Engineer: This site on the YolD-like protein from Paenibacillus mixes greasy strand residues with charges of both signs, so an antibody Fv has to cover one without mismatching the other.
The target is: MRHISSIRLLLLHAKIAQQDVAVLTNKGKWWSGKIEKVEDQFVQLRYDHNMLVHVPISTIEEVRQS
The starting design is: VH: QVQLQQSGPELVRPGVSVKISCKGSGYTFTSYYMHWVKQSHAESLEWIGVINPAIGKTNYNQKFKDKATMTVDISSSTAYLELARLTSEDSAIYYCARFQFPKPAFAYWGQGTLVTVSS VL: DIVMTQTPKFLLVSAGDKVTITCKASQSVDKDVTWYQQKPGQSPKLLIYYASNRYAGVPDRFTGSGYGTDFTFTISTVQAEDLAVYFCQQNNEYPYTFGGGTKVEIK

The predicted pose of the binder on its target:
Amino acid sequence: MRHISSIRLLLLHAKIAQQDVAVLTNKGKWWSGKIEKVEDQFVQLRYDHNMLVHVPISTIEEVRQS
Amino acid sequence: QVQLQQSGPELVRPGVSVKISCKGSGYTFTSYYMHWVKQSHAESLEWIGVINPAIGKTNYNQKFKDKATMTVDISSSTAYLELARLTSEDSAIYYCARFQFPKPAFAYWGQGTLVTVSS
Amino acid sequence: DIVMTQTPKFLLVSAGDKVTITCKASQSVDKDVTWYQQKPGQSPKLLIYYASNRYAGVPDRFTGSGYGTDFTFTISTVQAEDLAVYFCQQNNEYPYTFGGGTKVEIK
């Protein structure tokens, strides 16, 4: 499992770069969208025509920028 | 372009092991997760598991945990599936498939490797 | 494990007919459903991802819809070349699971 702080830094970097991301959770779900907020324990993603999801950072296994 | 080339068919006796290869070309091998899928017959597809080729981390379907071992060789851009202690129930076509993002699906499949376990 | 119940198992149709295939998930999979076509002797081919998005090069006659537990795949005017087995698959959580397949035959 990656350290929460390094995943959080990757998400912050992608948000500043205004890039779409794909995140993989430890249950095998991929989320794709734009980062709305990066909080201490959650990332808020905007996907599928302005839908919002809060993804716990502790569950994130992979962050990819597109 | 992107191709997944699998090793040839295997005809084996019960109790031995077999190791199937899947060579990825036309893309950065370590940038995409590799999955394995078993097809026992025309209407039975089963997900075996996934490997992150960059670090070798795996997630197995519990059903295959004691049967299958997934590994990679980064230097040859090749993923491997080893099947242990074969029985007739292991006779199937085995596919490697590359999961694609941000379009989350198996967009690229190997041609399949037929494993036949004769009693 | 999430069970994907796919119906019908078999369809015999004429060219030009509309084909409708459904998958029902045993729990919500959001929009994480993918549809594949497998022609005899071939590997599965991706048609629809994320429930409703056609993959590149897939003809407009193939459509998908659904959210949560109930998903539908449609061929609006079936062609002779659409003879295949069709599978739904969820990728919402491990283990990823497939429906039991629908064999479509054309008269």

Analyst: Every structure and binding effect here comes from a model, with no assay behind it. Antibody residues are marked HC or LC for the heavy or light chain, and unmarked residues are the target's. Numbering is sequential along each chain.

Engineer: What does HC Y32D/Y33R do in CDR-H1?

Analyst: It is predicted to be beneficial, and becomes the incumbent. HC Tyr32 only grazes Arg64, whereas the aspartate forms a salt bridge with it. HC Arg33 still rests on Leu24 and replaces tyrosine's hydrogen bond to Glu62 with packing and a salt bridge. HC Pro102 loses its backbone hydrogen bond to Ser32. Both new charges suit their partners, but this round cannot divide the credit.

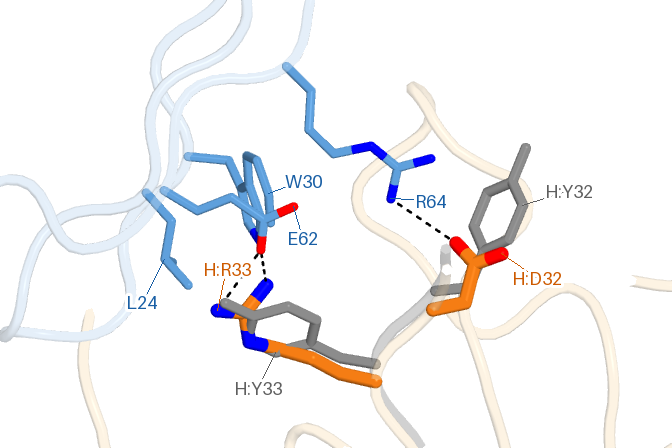
HC Y32D/Y33R near Leu24, Trp30, Glu62 and Arg64, with old side chains gray, new ones orange and target residues blue. Here and below, any dashes link polar atoms that lie close in one sampled model; the text follows the consensus of the predictions, so the two can differ.

Engineer: And LC Y94E, in CDR-L3?

Analyst: That is expected to hurt. Like tyrosine, glutamate hydrogen-bonds to Lys27 backbone to backbone and lies against Lys27 and Gly28. HC Arg33 stops packing against Glu62, but the local contacts explain little.

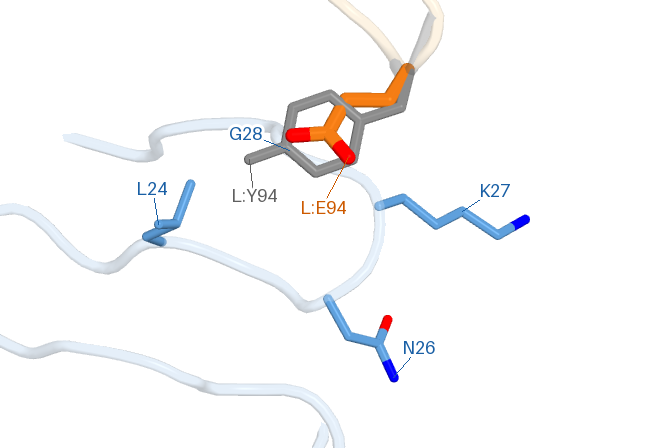
LC Y94E beside Asn26, Lys27 and Gly28.

Engineer: What about LC E93P next door?

Analyst: The design is less likely to bind, by the model. Proline still touches Lys27. Lys29 gains packing from LC Asp32 and LC Asn92 but loses its salt bridge with LC Asp30. Proline's rigid backbone may shift the surrounding loops.

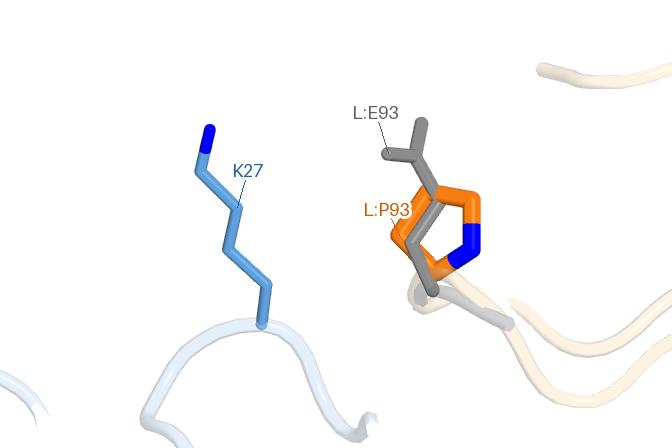
LC E93P beside Lys27.

Engineer: How does LC Y94S fare?

Analyst: It is predicted to be strongly deleterious. The backbone bond survives, but packing against Lys27 and Gly28 goes, and HC Arg33 and HC Phe101 also lose packing. A new hydrogen bond from LC Asn92 to Lys29 does not compensate. Since glutamate costs less, this position probably needs bulk to cover the target's loop.

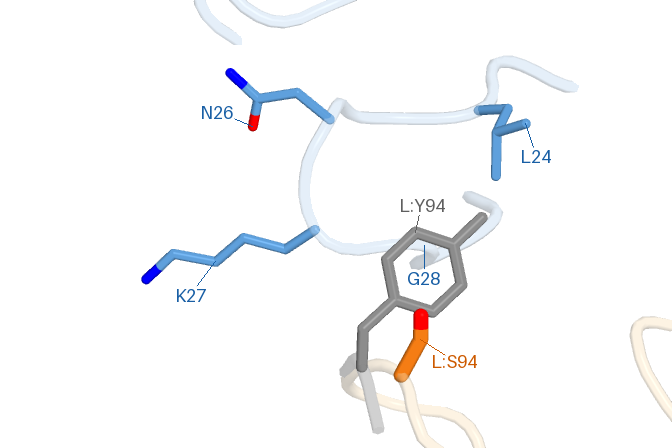
LC Y94S beside Asn26, Lys27 and Gly28.

Engineer: Take HC F101Y in CDR-H3 with LC D30W in CDR-L1.

Analyst: The pair is predicted to be neutral, so the incumbent stays. HC Tyr101 keeps phenylalanine's contacts with Trp30 and Arg64 but not Ala22. LC Trp30 trades the Lys29 salt bridge for packing on Trp31, Tyr47, Met51 and Val53, while LC Lys31 loses its bridge to Asp48. Hydrophobic gains may offset the lost ion pairs.

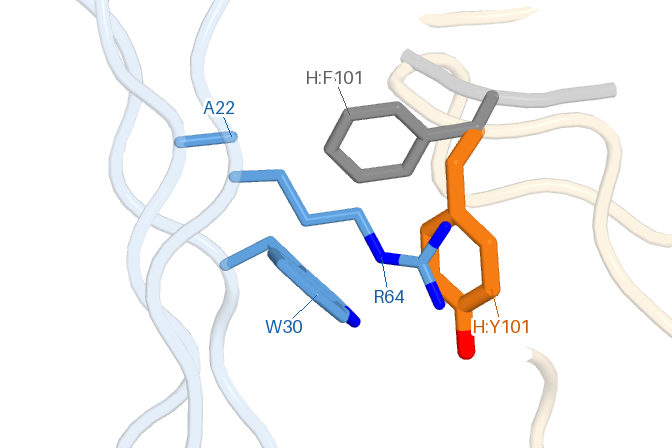
HC F101Y near Ala22, Trp30 and Arg64.

Engineer: And HC S31Q/P104R, in CDR-H1 and CDR-H3?

Analyst: No real change is expected. HC Gln31 keeps serine's hydrogen bond to Arg64, which uses the binder's backbone. HC Arg104 lies against Trp30, which proline only brushes. Asp48 swaps its salt bridge with LC Lys31 for a hydrogen bond from LC Tyr50. Neither substitution is kept.

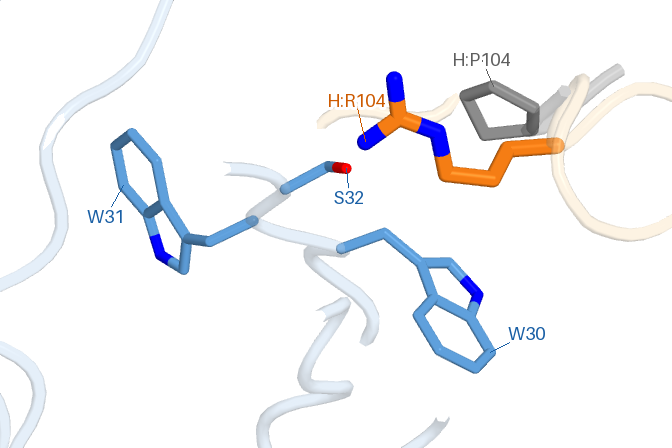
HC P104R near Trp30, Trp31 and Ser32.

Engineer: What comes of LC D30K/Y96F, in CDR-L1 and CDR-L3?

Analyst: The model makes binding far less likely. LC Lys30 touches Trp31 but cannot pair with the positive Lys29 as aspartate does. LC Phe96 lacks the hydroxyl that bonds to the Gly28 backbone, and hardly reaches that residue. HC Arg33 also ends up near the like-charged Arg64. Either substitution could be responsible.

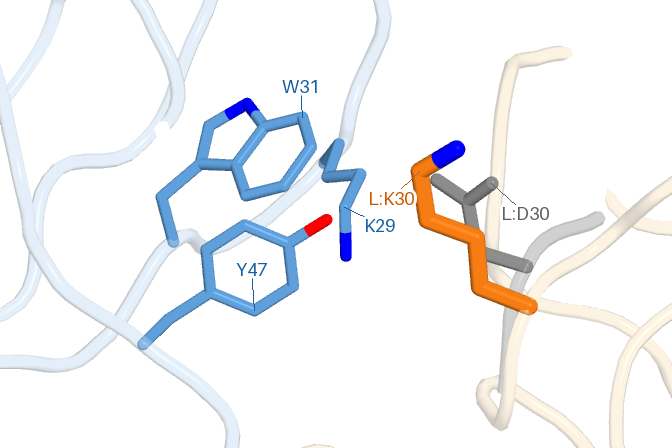
LC D30K near Lys29, Trp31 and Tyr47.

Engineer: Suppose HC D32Y restores the original tyrosine.

Analyst: This is expected to help, and gives a new incumbent. In place of the salt bridge, the ring packs against Arg64 and hydrogen-bonds to it. HC Pro102 regains its bond to Ser32, while HC Lys103 contacts Ser32 and takes over the Asp48 salt bridge from LC Lys31. Only HC Y33R now differs from the start, so the first round's predicted gain traces to the arginine.

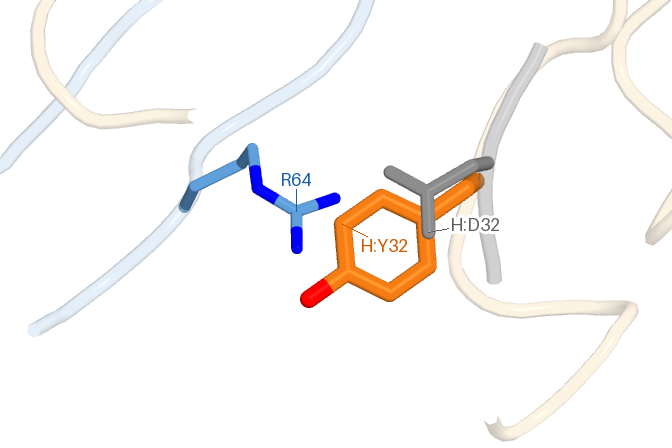
HC D32Y beside Arg64.

Engineer: What does HC S31D/K103A do?

Analyst: It is predicted to be deleterious. HC Asp31 keeps the backbone bond to Arg64, but HC Ala103 is too short for lysine's contacts with Ser32 and Asp48. LC Lys31 reclaims Asp48, yet HC Pro102 lets go of Ser32. A loosened CDR-H3 is a plausible cause, though neither substitution is isolated.

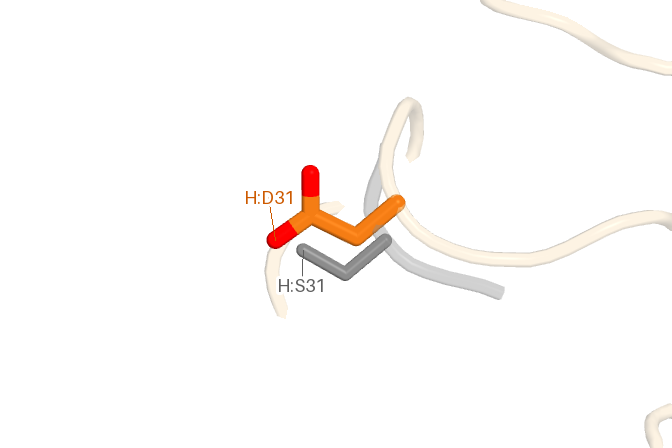
HC S31D, with no target residue near enough to draw.

Engineer: How about HC P104Y with LC E93Y?

Analyst: Together they are expected to hurt badly. HC Tyr104 extends proline's Trp30 contact to Ala22 and Ser32, hydrogen-bonding to the latter, and LC Tyr93 leans on Lys27, which glutamate now scarcely touches. However, HC Pro102 and HC Lys103 lose Ser32, and HC Tyr32 loses its bond to Arg64. The added bulk seems to displace better contacts.

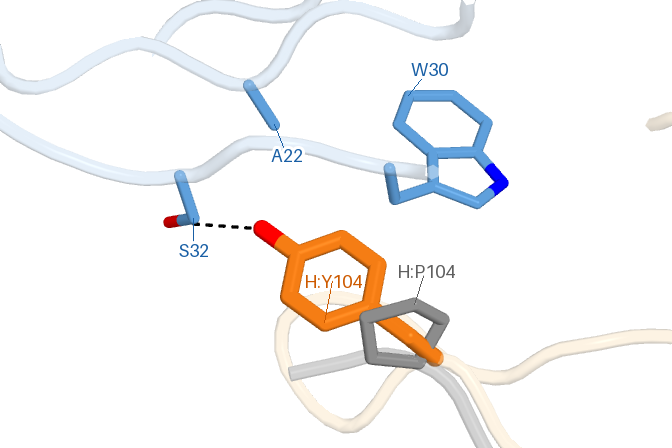
HC P104Y near Ala22, Trp30 and Ser32.

Engineer: And HC P104I with LC N92D, in CDR-L3?

Analyst: Binding is less likely, by the model. LC Asp92 turns a glancing contact into a salt bridge with Lys29, but HC Ile104 leaves Trp30. HC Pro102 moves onto Trp30 and Arg64 as HC Phe101 comes off them, and HC Tyr32 loses its hydrogen bond. That rearrangement may outweigh the new ion pair.

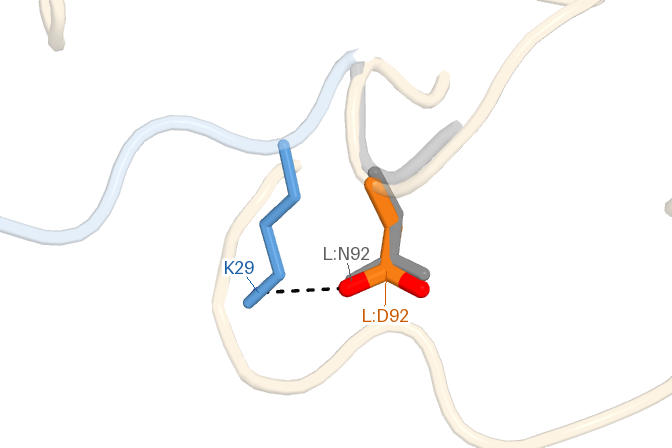
LC N92D beside Lys29.

Engineer: Does HC N59Q, in CDR-H2, matter?

Analyst: It is predicted to be neutral and is not kept. Neither amide makes lasting contact with the target.

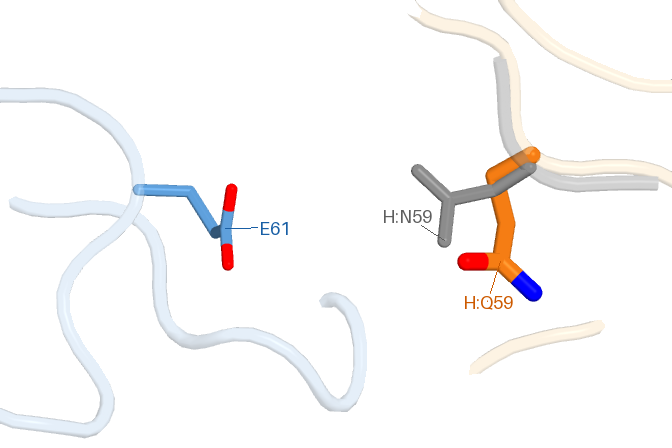
HC N59Q near Glu61.

Engineer: What about HC P102T, in CDR-H3?

Analyst: The model predicts it to be deleterious. Threonine loses proline's backbone bond to Ser32, HC Lys103 comes off Ser32 too, and HC Tyr32 leaves Arg64, although LC Lys31 bridges to Asp48. Proline probably holds the loop in a shape that presents its backbone to the strand.

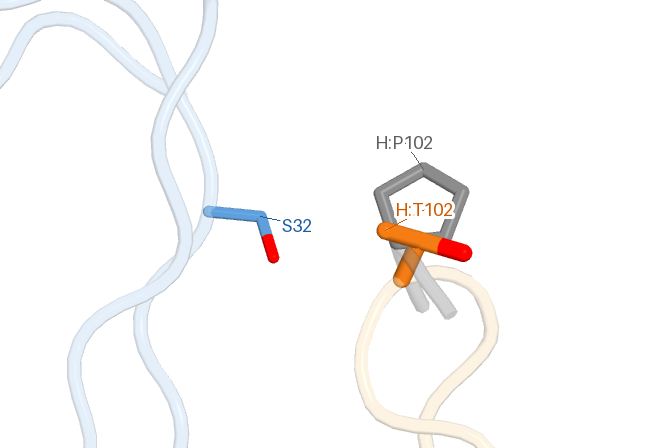
HC P102T beside Ser32.

Engineer: And LC N91L, in CDR-L3?

Analyst: It is expected to make little difference, so the incumbent stands. Asparagine skims Gly28 and Lys29, and leucine skims only Gly28, leaving little to gain or lose.

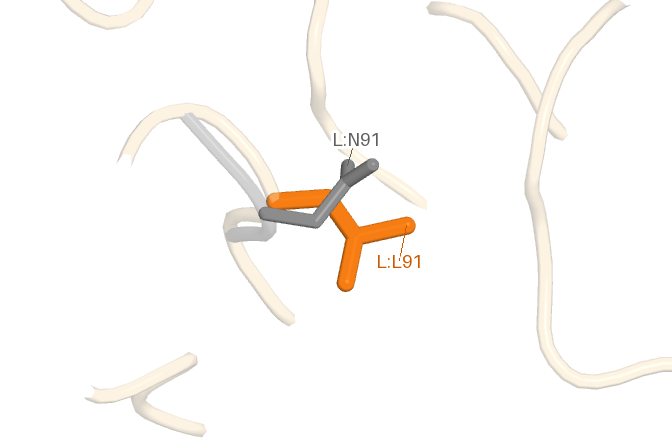
LC N91L, with no target residue within drawing range.

Engineer: What happens with HC R33S/F101L?

Analyst: That is expected to hurt. HC Ser33 hydrogen-bonds to Glu62, as does HC Asn52, but arginine's salt bridge and its packing on Leu24 and Glu62 vanish. HC Tyr32 also leaves Arg64. HC Leu101 keeps phenylalanine's contacts with Trp30 and Arg64, so the lost arginine is the likelier cause.

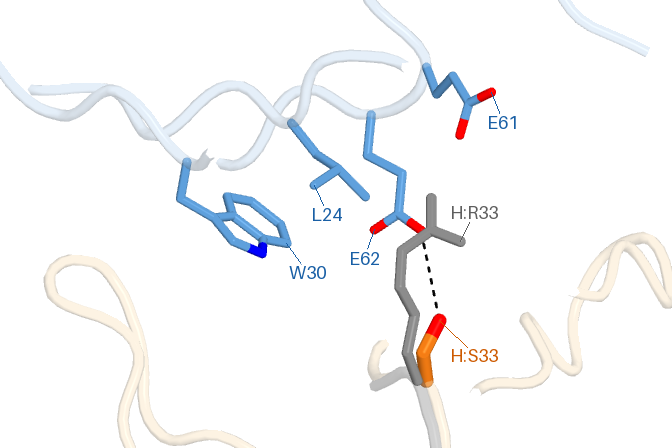
HC R33S near Leu24, Trp30, Glu61 and Glu62.

Engineer: How does HC Y32F with LC Y96F fare?

Analyst: A strongly deleterious effect is predicted. The rings still pack against Arg64 and Gly28 respectively, but without hydroxyls both hydrogen bonds disappear. HC Lys103 also loses Ser32 and Asp48. Both rounds containing LC Y96F fall steeply, which suggests its hydroxyl matters, though it is never changed alone.

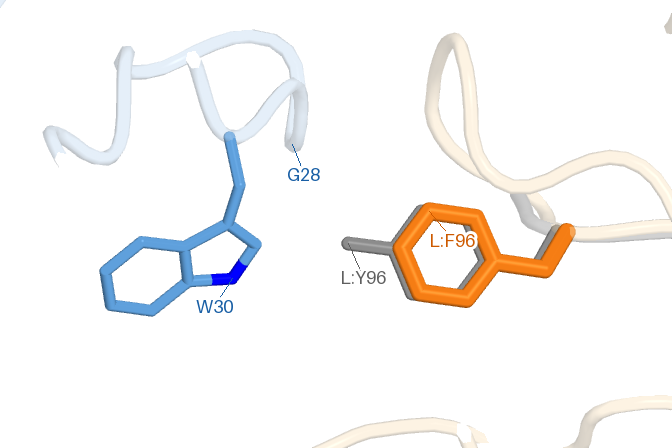
LC Y96F near Gly28 and Trp30.

Engineer: And HC S31N with LC D32A, in CDR-L1?

Analyst: By the model, the design is less likely to bind. HC Asn31 preserves the backbone bond to Arg64, while LC Ala32 gives up aspartate's salt bridge with Lys29. LC Asn92 steps in with a hydrogen bond, but HC Phe99 leaves Trp30 and HC Lys103 loses its partners. The missing charge is a reasonable suspect.

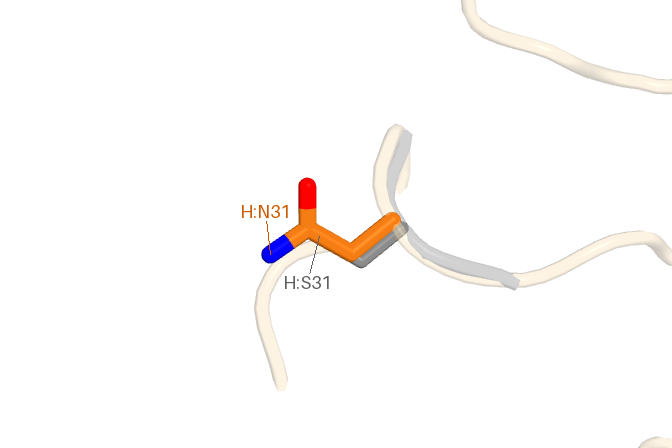
HC S31N, with no target residue close enough to show.

Engineer: Which design is best overall?

Analyst: The starting Fv with HC Y33R alone. The model rates it far more likely to bind than the start and is confident in its interface.
Its sequence is: VH: QVQLQQSGPELVRPGVSVKISCKGSGYTFTSYRMHWVKQSHAESLEWIGVINPAIGKTNYNQKFKDKATMTVDISSSTAYLELARLTSEDSAIYYCARFQFPKPAFAYWGQGTLVTVSS VL: DIVMTQTPKFLLVSAGDKVTITCKASQSVDKDVTWYQQKPGQSPKLLIYYASNRYAGVPDRFTGSGYGTDFTFTISTVQAEDLAVYFCQQNNEYPYTFGGGTKVEIK

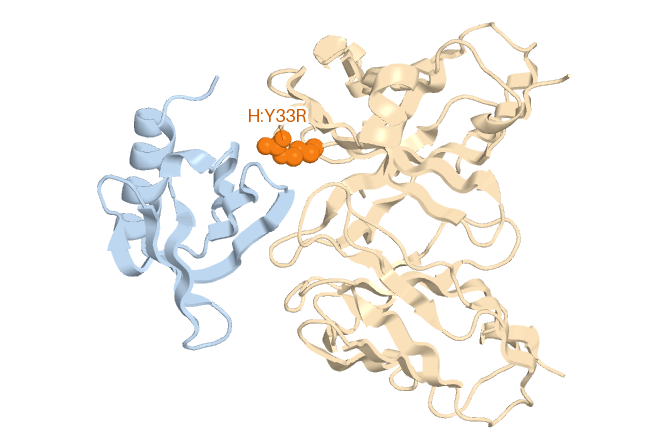
The final complex, target pale blue and binder pale orange, with the side chain changed from the start as orange spheres.

Engineer: So what does this target want?

Analyst: The predictions favor side chains that both pack and make a polar contact: HC Arg33 across Leu24 and Glu62, HC Tyr32 on Arg64, and LC Tyr96 on Gly28. They favor bulk at LC Tyr94 over the Lys27 loop, with HC Phe99, HC Phe101 and HC Pro104 covering Trp30 and HC Pro102 presenting its backbone to Ser32. Opposite charges complete the interface, with HC Lys57 at Glu61, HC Lys103 at Asp48, and LC Asp30 and LC Asp32 at Lys29. HC Asn59 and LC Asn91 look tolerant of change. The predictions argue against shrinking the main contact residues, removing those tyrosine hydroxyls, or adding contacts that unseat CDR-H3.